# Designing a minibinder against ribosomal protein bS6

A tryptophan sits on one strand of this site, with acidic side chains nearby, aliphatic ones on neighbouring strands and a tyrosine-bearing loop to one side. The target is small ribosomal subunit protein bS6 from a Halanaerobiaceae bacterium, and the binder is a 64-residue miniprotein that meets it with two helices. Every structure here is a model, and every verdict on binding comes from a computed assessment of the interface, not from measurement.

Target sequence: MTRLYETAFVLRPDLEEEARDALLERIKGIITDNQGEIVEVDVWGNKKLAYEINKYDTGFYVIMTFKGGTALVKELERNFRILDGVLRSLVINKEG

Starting binder: GPYEVKFDPSGLNSKELLYIRLTIMQVIEKHRGASEETFIRALNEELNEAKRELLEEAAAEAQQ

Predicted starting complex, target first:
Amino acid sequence: MTRLYETAFVLRPDLEEEARDALLERIKGIITDNQGEIVEVDVWGNKKLAYEINKYDTGFYVIMTFKGGTALVKELERNFRILDGVLRSLVINKEG
Amino acid sequence: GPYEVKFDPSGLNSKELLYIRLTIMQVIEKHRGASEETFIRALNEELNEAKRELLEEAAAEAQQ
């Protein structure tokens, strides 16, 4: 069953632009490779973190809206935990 | 209770609320094991600061 989700994730601020773009494309690919549809990608850019994470005091914030099933969400969350450039992430179901 | 969350999320859109939720995660991680007083005080401070920053950015964009 396909639902509307939002995800917010924070990337390492010290990634060069090419590496950051590649990581973003990899995250998008997880969605499209798992029968998902990307609805919107909203790049907020560097923001100050409330507290340091691994010596970083800023992070690169991206918010994406997508449609998909629960299997996609589990795979996306799994990748967020293992991808080296991802400092923090969350996924919410916009439909409840 | 003697320590209450004093944060009003009204007026924030869904993306801004995600930013607030990420801020909550950071407070939780930083204050793991802290007293209720310490945690709630930090939460109030960081959430209201985060909202202030969001509103300032929105106001600056409206001025362009």

Each candidate is built on the running best and compared with it.

## Glutamine 26 to arginine

Changing glutamine 26 to arginine ranks far worse than the starting design. Gln26, in the binder's first helix, lies against target Ala50 and hydrogen-bonds to that residue's backbone and to target Tyr61. The variant cannot be placed reliably on the target. A neutral amide can both donate and accept hydrogen bonds, so the longer, charged arginine is probably a poor substitute beside the loop.

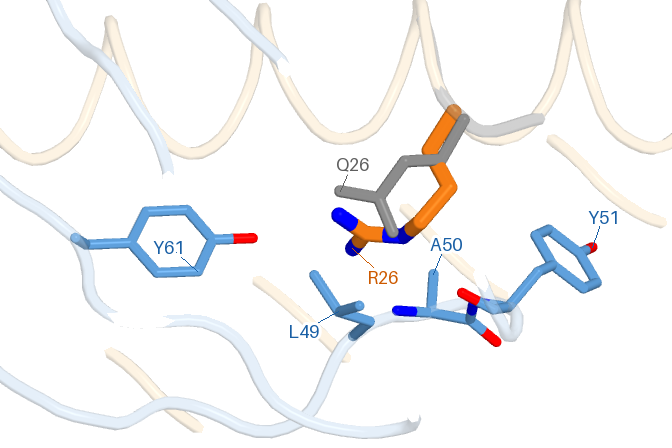
Glutamine 26 to arginine, overlaid on the earlier pose near target Ala50, Tyr51 and Tyr61, with the old side chain gray, the new one orange and target residues blue. Throughout, dashed lines are the polar contacts of just the one model drawn; a bond that most other predictions lack is treated as absent in the text.

## Valine 27 to alanine

The mutation of valine 27 to alanine is predicted to impair binding severely. This first-helix valine rests against target Tyr51, and without it the model finds no convincing complex. Alanine may be too small to support the tyrosine ring. The starting design stays.

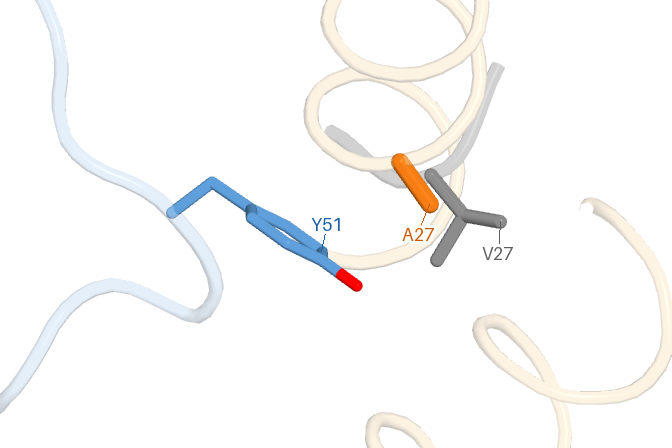
Valine 27 to alanine beside target Tyr51.

## Valine 27 to threonine, leucine 54 to arginine

Together, valine 27 to threonine and leucine 54 to arginine rank much worse. Binder Val27 touches target Tyr51, while Leu54, in the second helix, touches target Trp44. Both mutations put polar groups where hydrocarbon meets an aromatic ring. That could explain why the binding mode becomes uncertain, but either one might be responsible.

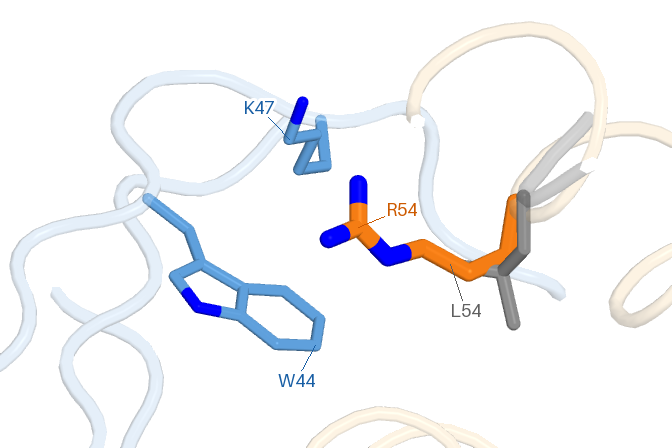
Leucine 54 to arginine with target Trp44 and Lys47.

## Arginine 21 to phenylalanine, valine 27 to alanine

A candidate pairing arginine 21 to phenylalanine with valine 27 to alanine also ranks far worse. Arg21, in the first helix, lies against target Leu90 and Ile92, a plausible setting for an aromatic ring, yet no dependable pose emerges. The alanine causes a large drop on its own, so all we learn about the phenylalanine is that it does not rescue the design.

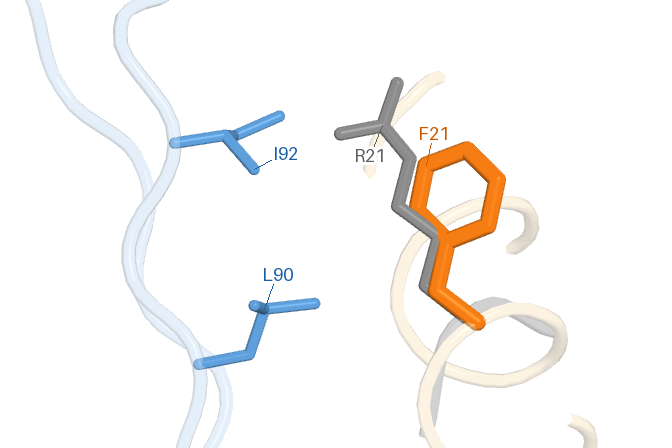
Arginine 21 to phenylalanine near target Leu90 and Ile92.

## Lysine 15 to phenylalanine

Replacing lysine 15 with phenylalanine is predicted to impair binding. This first-helix lysine does two jobs: its amine forms a salt bridge with target Glu40, and its chain runs along target Asp42, Trp44 and Ile63. The variant's position on the target is unresolved. Phenylalanine keeps the nonpolar character but gives up the charge, which probably matters among these acids.

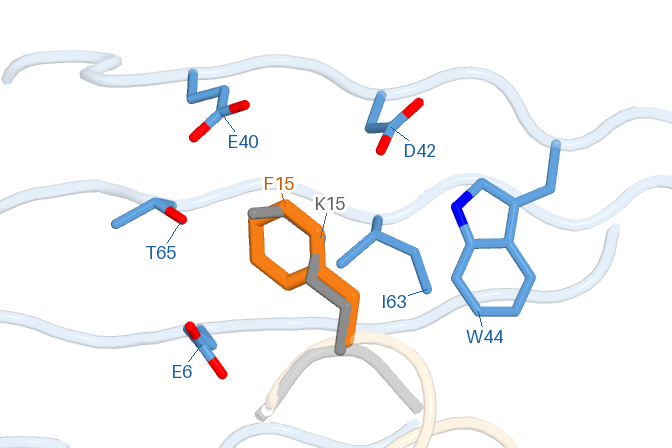
Lysine 15 to phenylalanine among target Glu40, Asp42, Trp44 and Ile63.

## Glutamate 46 to lysine

With glutamate 46 changed to lysine, the design ranks better. The glutamate, in the second helix, leans on target Ala50 and Tyr51. Lysine keeps that contact and adds a hydrogen bond to the Ala50 backbone. Its amine can donate to a backbone carbonyl, as a carboxylate cannot, which is the likely source of the gain. This candidate becomes the running best.

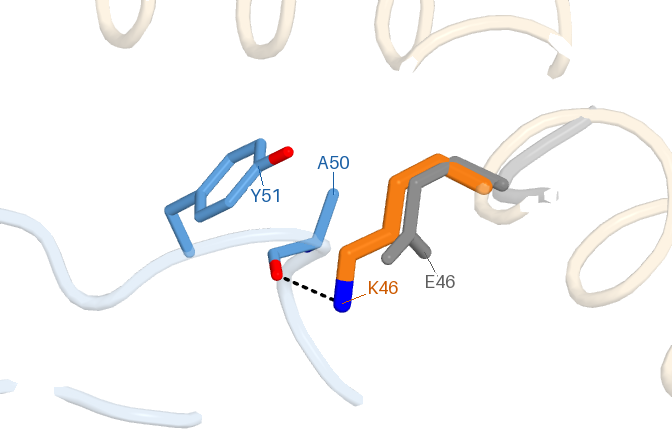
Glutamate 46 to lysine at target Ala50 and Tyr51.

## Arginine 21 to lysine, glutamine 26 to arginine

Combining arginine 21 to lysine with glutamine 26 to arginine ranks far below the running best. Binder Arg21 now only grazes target Leu90 and Ile92, whereas Gln26 still hydrogen-bonds to the backbone of target Ala50. The modelled complex is no longer trustworthy. Given its earlier result, the arginine at 26 is the likelier cause, though this candidate cannot separate the two.

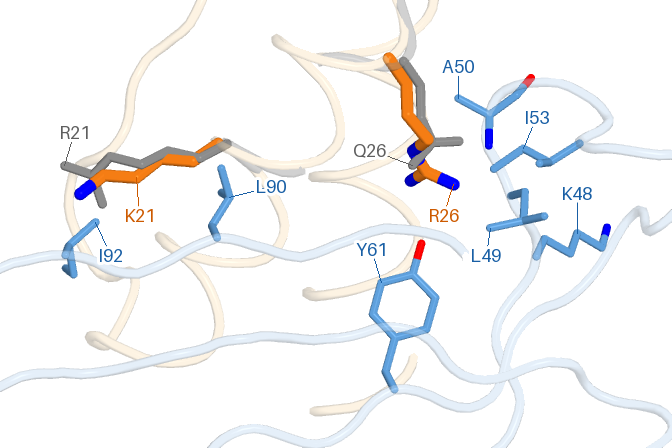
Arginine 21 to lysine and glutamine 26 to arginine, overlaid on the earlier pose with target Ala50, Tyr61, Leu90 and Ile92.

## Glutamate 29 to tryptophan

Glutamate 29 to tryptophan ranks worse. The first-helix glutamate lies alongside target Arg88 and forms a salt bridge with it. An indole can stack on an arginine, but this one only brushes it. Binder Glu16 picks up contact with target Trp44, apparently too little to make up for the lost charge pair.

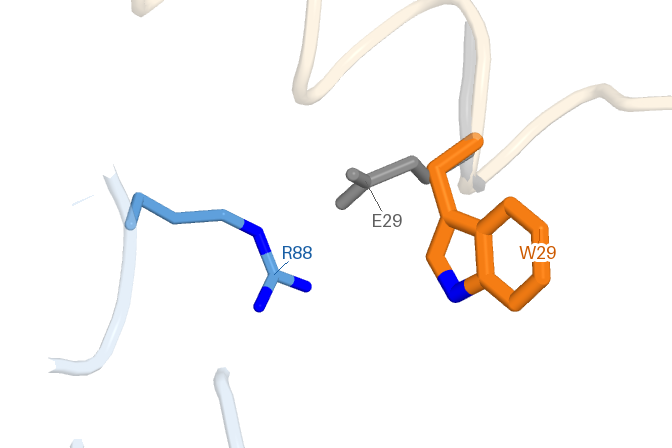
Glutamate 29 to tryptophan next to target Arg88.

## Glutamate 45 to lysine

Switching glutamate 45 to lysine leaves the ranking about level. Neither side chain at this second-helix position makes lasting contact with the target, which fits the indifference to charge. Elsewhere, binder Gln26 gains a hydrogen bond to the backbone of target Tyr51, and binder Glu57 stops resting against target Lys47. The mutation is not carried forward.

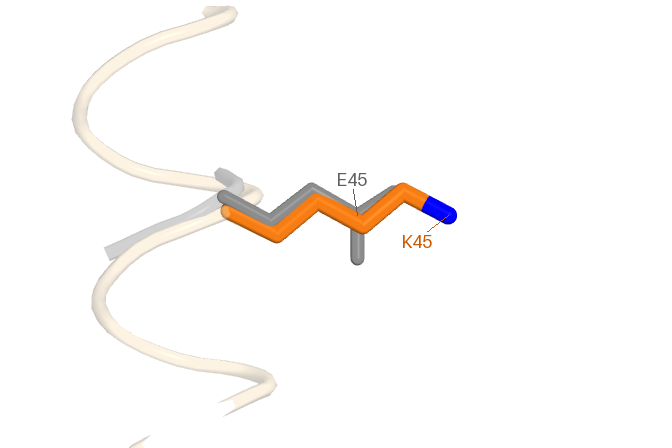
Glutamate 45 to lysine, with no target residue near enough to draw.

## Arginine 21 to tyrosine, lysine 46 to valine

Arginine 21 to tyrosine plus lysine 46 to valine is predicted to impair binding. The tyrosine meets target Leu90 more fully than the arginine does, but binder Leu22 and Met25 lose that leucine, and binder Lys15 loses target Trp44. Val46 retains target Tyr51 while giving up both the contact and the hydrogen bond with Ala50. A hydrogen bond regained between binder Gln26 and target Tyr61 does not compensate. The lost backbone bond is a reasonable suspect, although the tyrosine may contribute.

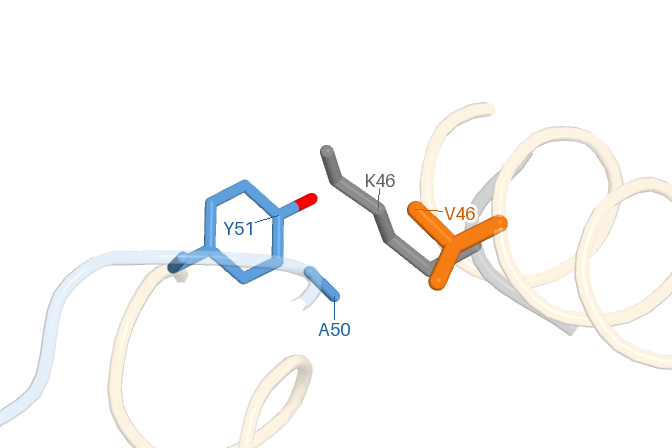
Lysine 46 to valine at target Ala50 and Tyr51.

## Glutamine 26 to arginine with lysine at 46

Made alone on the running best, glutamine 26 to arginine again ranks far worse. The glutamine hydrogen-bonds to the backbone of target Ala50, and its replacement leaves no credible docked arrangement. Binder Lys46 reaches the same backbone but evidently cannot stand in for it.

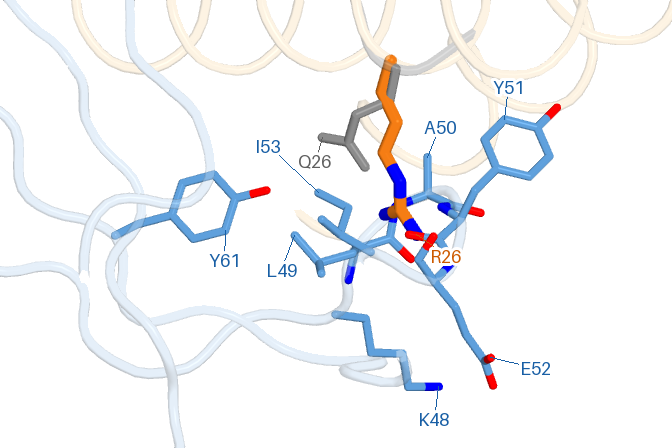
Glutamine 26 to arginine, overlaid on the earlier pose beside target Leu49, Ala50, Tyr51 and Tyr61.

## Threonine 23 to valine, histidine 31 to phenylalanine

Threonine 23 to valine and histidine 31 to phenylalanine, both in the first helix, are together predicted to improve binding. Position 23 only skims target Ala50 before and after. At 31, a hydrogen bond to target Tyr51 gives way to nonpolar contact with it. Binder Leu18 also gains target Thr7, while binder Lys15 and Glu57 stop resting on target Trp44 and Lys47 respectively. A more hydrophobic surface against the loop may explain the gain, but neither mutation is tested alone. Both enter the running best.

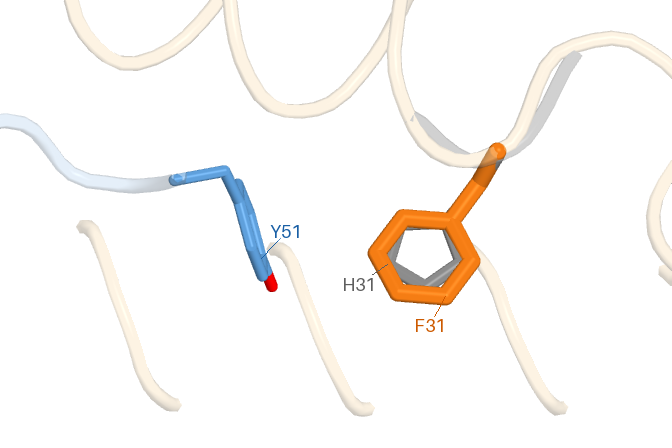
Histidine 31 to phenylalanine beside target Tyr51.

## Glutamate 57 to histidine, glutamate 61 to lysine

The candidate carrying glutamate 57 to histidine and glutamate 61 to lysine ranks better. In the second helix, Glu57 forms a salt bridge with target Lys47. Histidine instead hydrogen-bonds to that lysine and lies against both it and target Trp44, while binder Glu53 takes over the salt bridge. Position 61, previously without a steady partner, now pairs with target Asp42. Binder Lys15 recovers Trp44, and binder Tyr19 loses Lys47.

The pair seems to cover more of the tryptophan and match the nearby charges better, though the credit cannot be divided. This is the new running best.

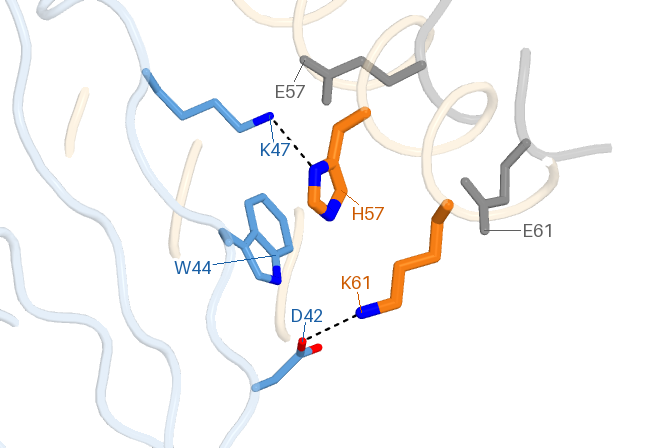
Glutamate 57 to histidine and glutamate 61 to lysine with target Asp42, Trp44 and Lys47.

## Arginine 21 to tyrosine, glutamate 53 to arginine

Little changes in the ranking when arginine 21 to tyrosine accompanies glutamate 53 to arginine. Binder Tyr21 settles against target Leu90, as binder Leu22 loses it and binder Met25 loses target Arg88. The arginine at 53 abandons the salt bridge to target Lys47 and lies against target Lys48, close to a like charge. These contacts look unfavorable on balance and do not explain the level result. Neither mutation is kept.

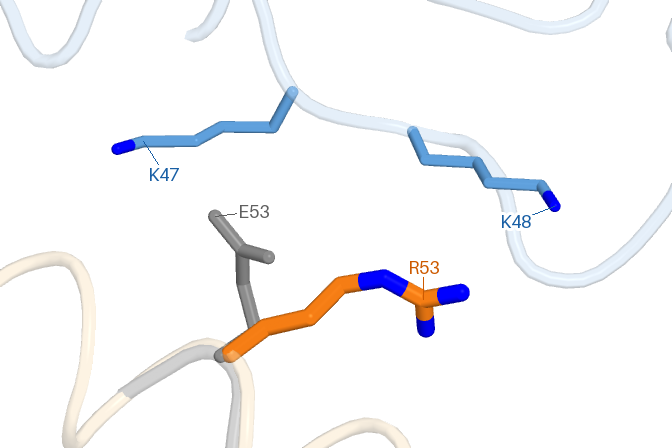
Glutamate 53 to arginine near target Lys47 and Lys48.

## Leucine 22 to glutamine, glutamate 29 to aspartate

Predicted binding is greatly impaired by leucine 22 to glutamine with glutamate 29 to aspartate. Leu22, in the first helix, nestles against target Tyr61, Ser89 and Leu90. Glutamine loses Ser89, keeps the others and hydrogen-bonds to the backbone of target Ala8. Binder Asp29 preserves the salt bridge to target Arg88.

Binder Gln26 gains a hydrogen bond to Tyr61, but binder Met25 loses Arg88 and Leu90, and binder Lys15 loses target Trp44. Burying an amide in a largely nonpolar patch is the probable cost, although the shorter acid may also shift the helix.

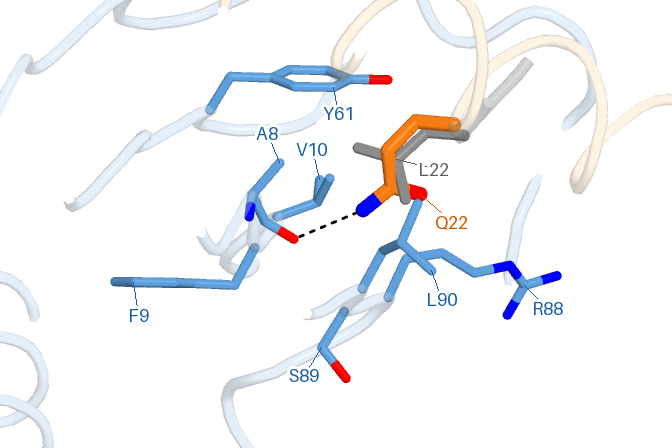
Leucine 22 to glutamine among target Ala8, Tyr61, Ser89 and Leu90.

## Arginine 21 to tyrosine, leucine 54 to valine

Arginine 21 to tyrosine with leucine 54 to valine ranks worse. The tyrosine makes only glancing contact with target Leu90, and the valine still reaches target Trp44. Binder Lys15 trades its salt bridge with target Asp42 for one with target Glu6 and leaves Trp44, while binder Gln26 loses its bond to the backbone of target Tyr51. Binder Glu16 and Leu22 gain target Trp44 and Ala8 respectively. The shorter valine may alter how the helices sit, but its effect is not isolated, and the running best stands.

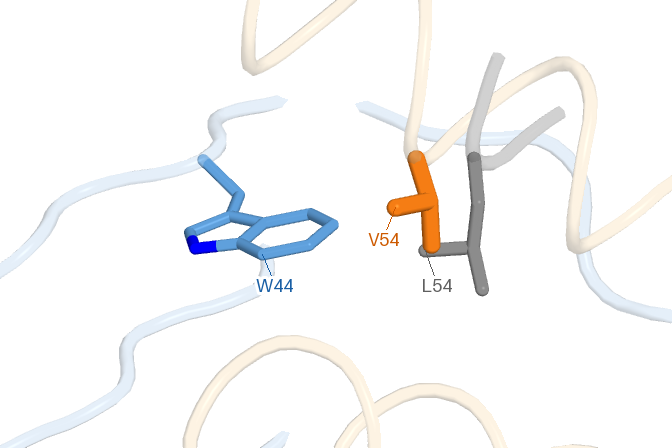
Leucine 54 to valine against target Trp44.

## The final design

The best design overall carries threonine 23 to valine, histidine 31 to phenylalanine, glutamate 46 to lysine, glutamate 57 to histidine and glutamate 61 to lysine. It ranks far better than the start, and its interface is predicted with confidence.

Final binder: GPYEVKFDPSGLNSKELLYIRLVIMQVIEKFRGASEETFIRALNEKLNEAKRELLEHAAAKAQQ

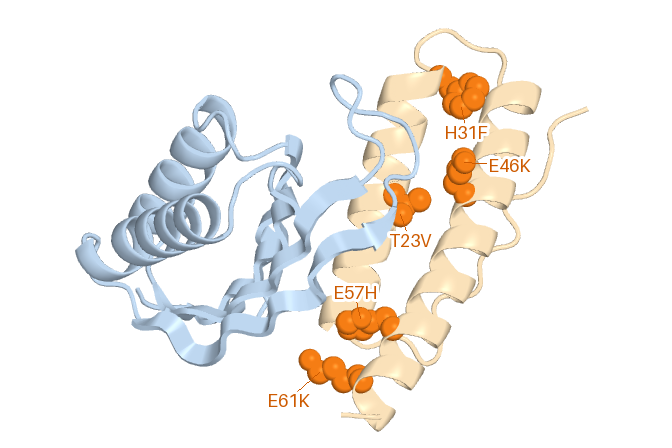
The whole final complex, with the target pale blue, the binder pale orange and the side chains that differ from the start as orange spheres.

## What this target wants from a binder

At the target's Ala50–Tyr51 loop, the predictions favor backbone hydrogen bonds from binder Gln26 and Lys46, with nonpolar side chains nearby. Valine at 27 matters in the starting design, and phenylalanine at 31 arrives successfully alongside valine at 23.

On the strands, they favor hydrophobic cover with matching charges around it. Binder Leu18, Leu22 and Met25 span the patch containing target Ala8, Leu90 and Ile92, while binder Tyr19, Leu54 and His57 surround target Trp44. Binder Lys15 and Lys61 meet the acidic patch at target Glu40 and Asp42, binder Glu29 pairs with target Arg88, and binder Ser14 hydrogen-bonds to target Glu6 and Lys94. Binder positions 45 and 53 appear more tolerant, the latter judged only from a paired change.

The predictions argue most clearly against arginine at binder position 26, alanine at 27, and aromatics replacing the salt-bridging residues at 15 and 29. On the weaker evidence of paired mutations, they also discourage polar side chains at 22 or 27, valine at 46, and arginine or valine at 54.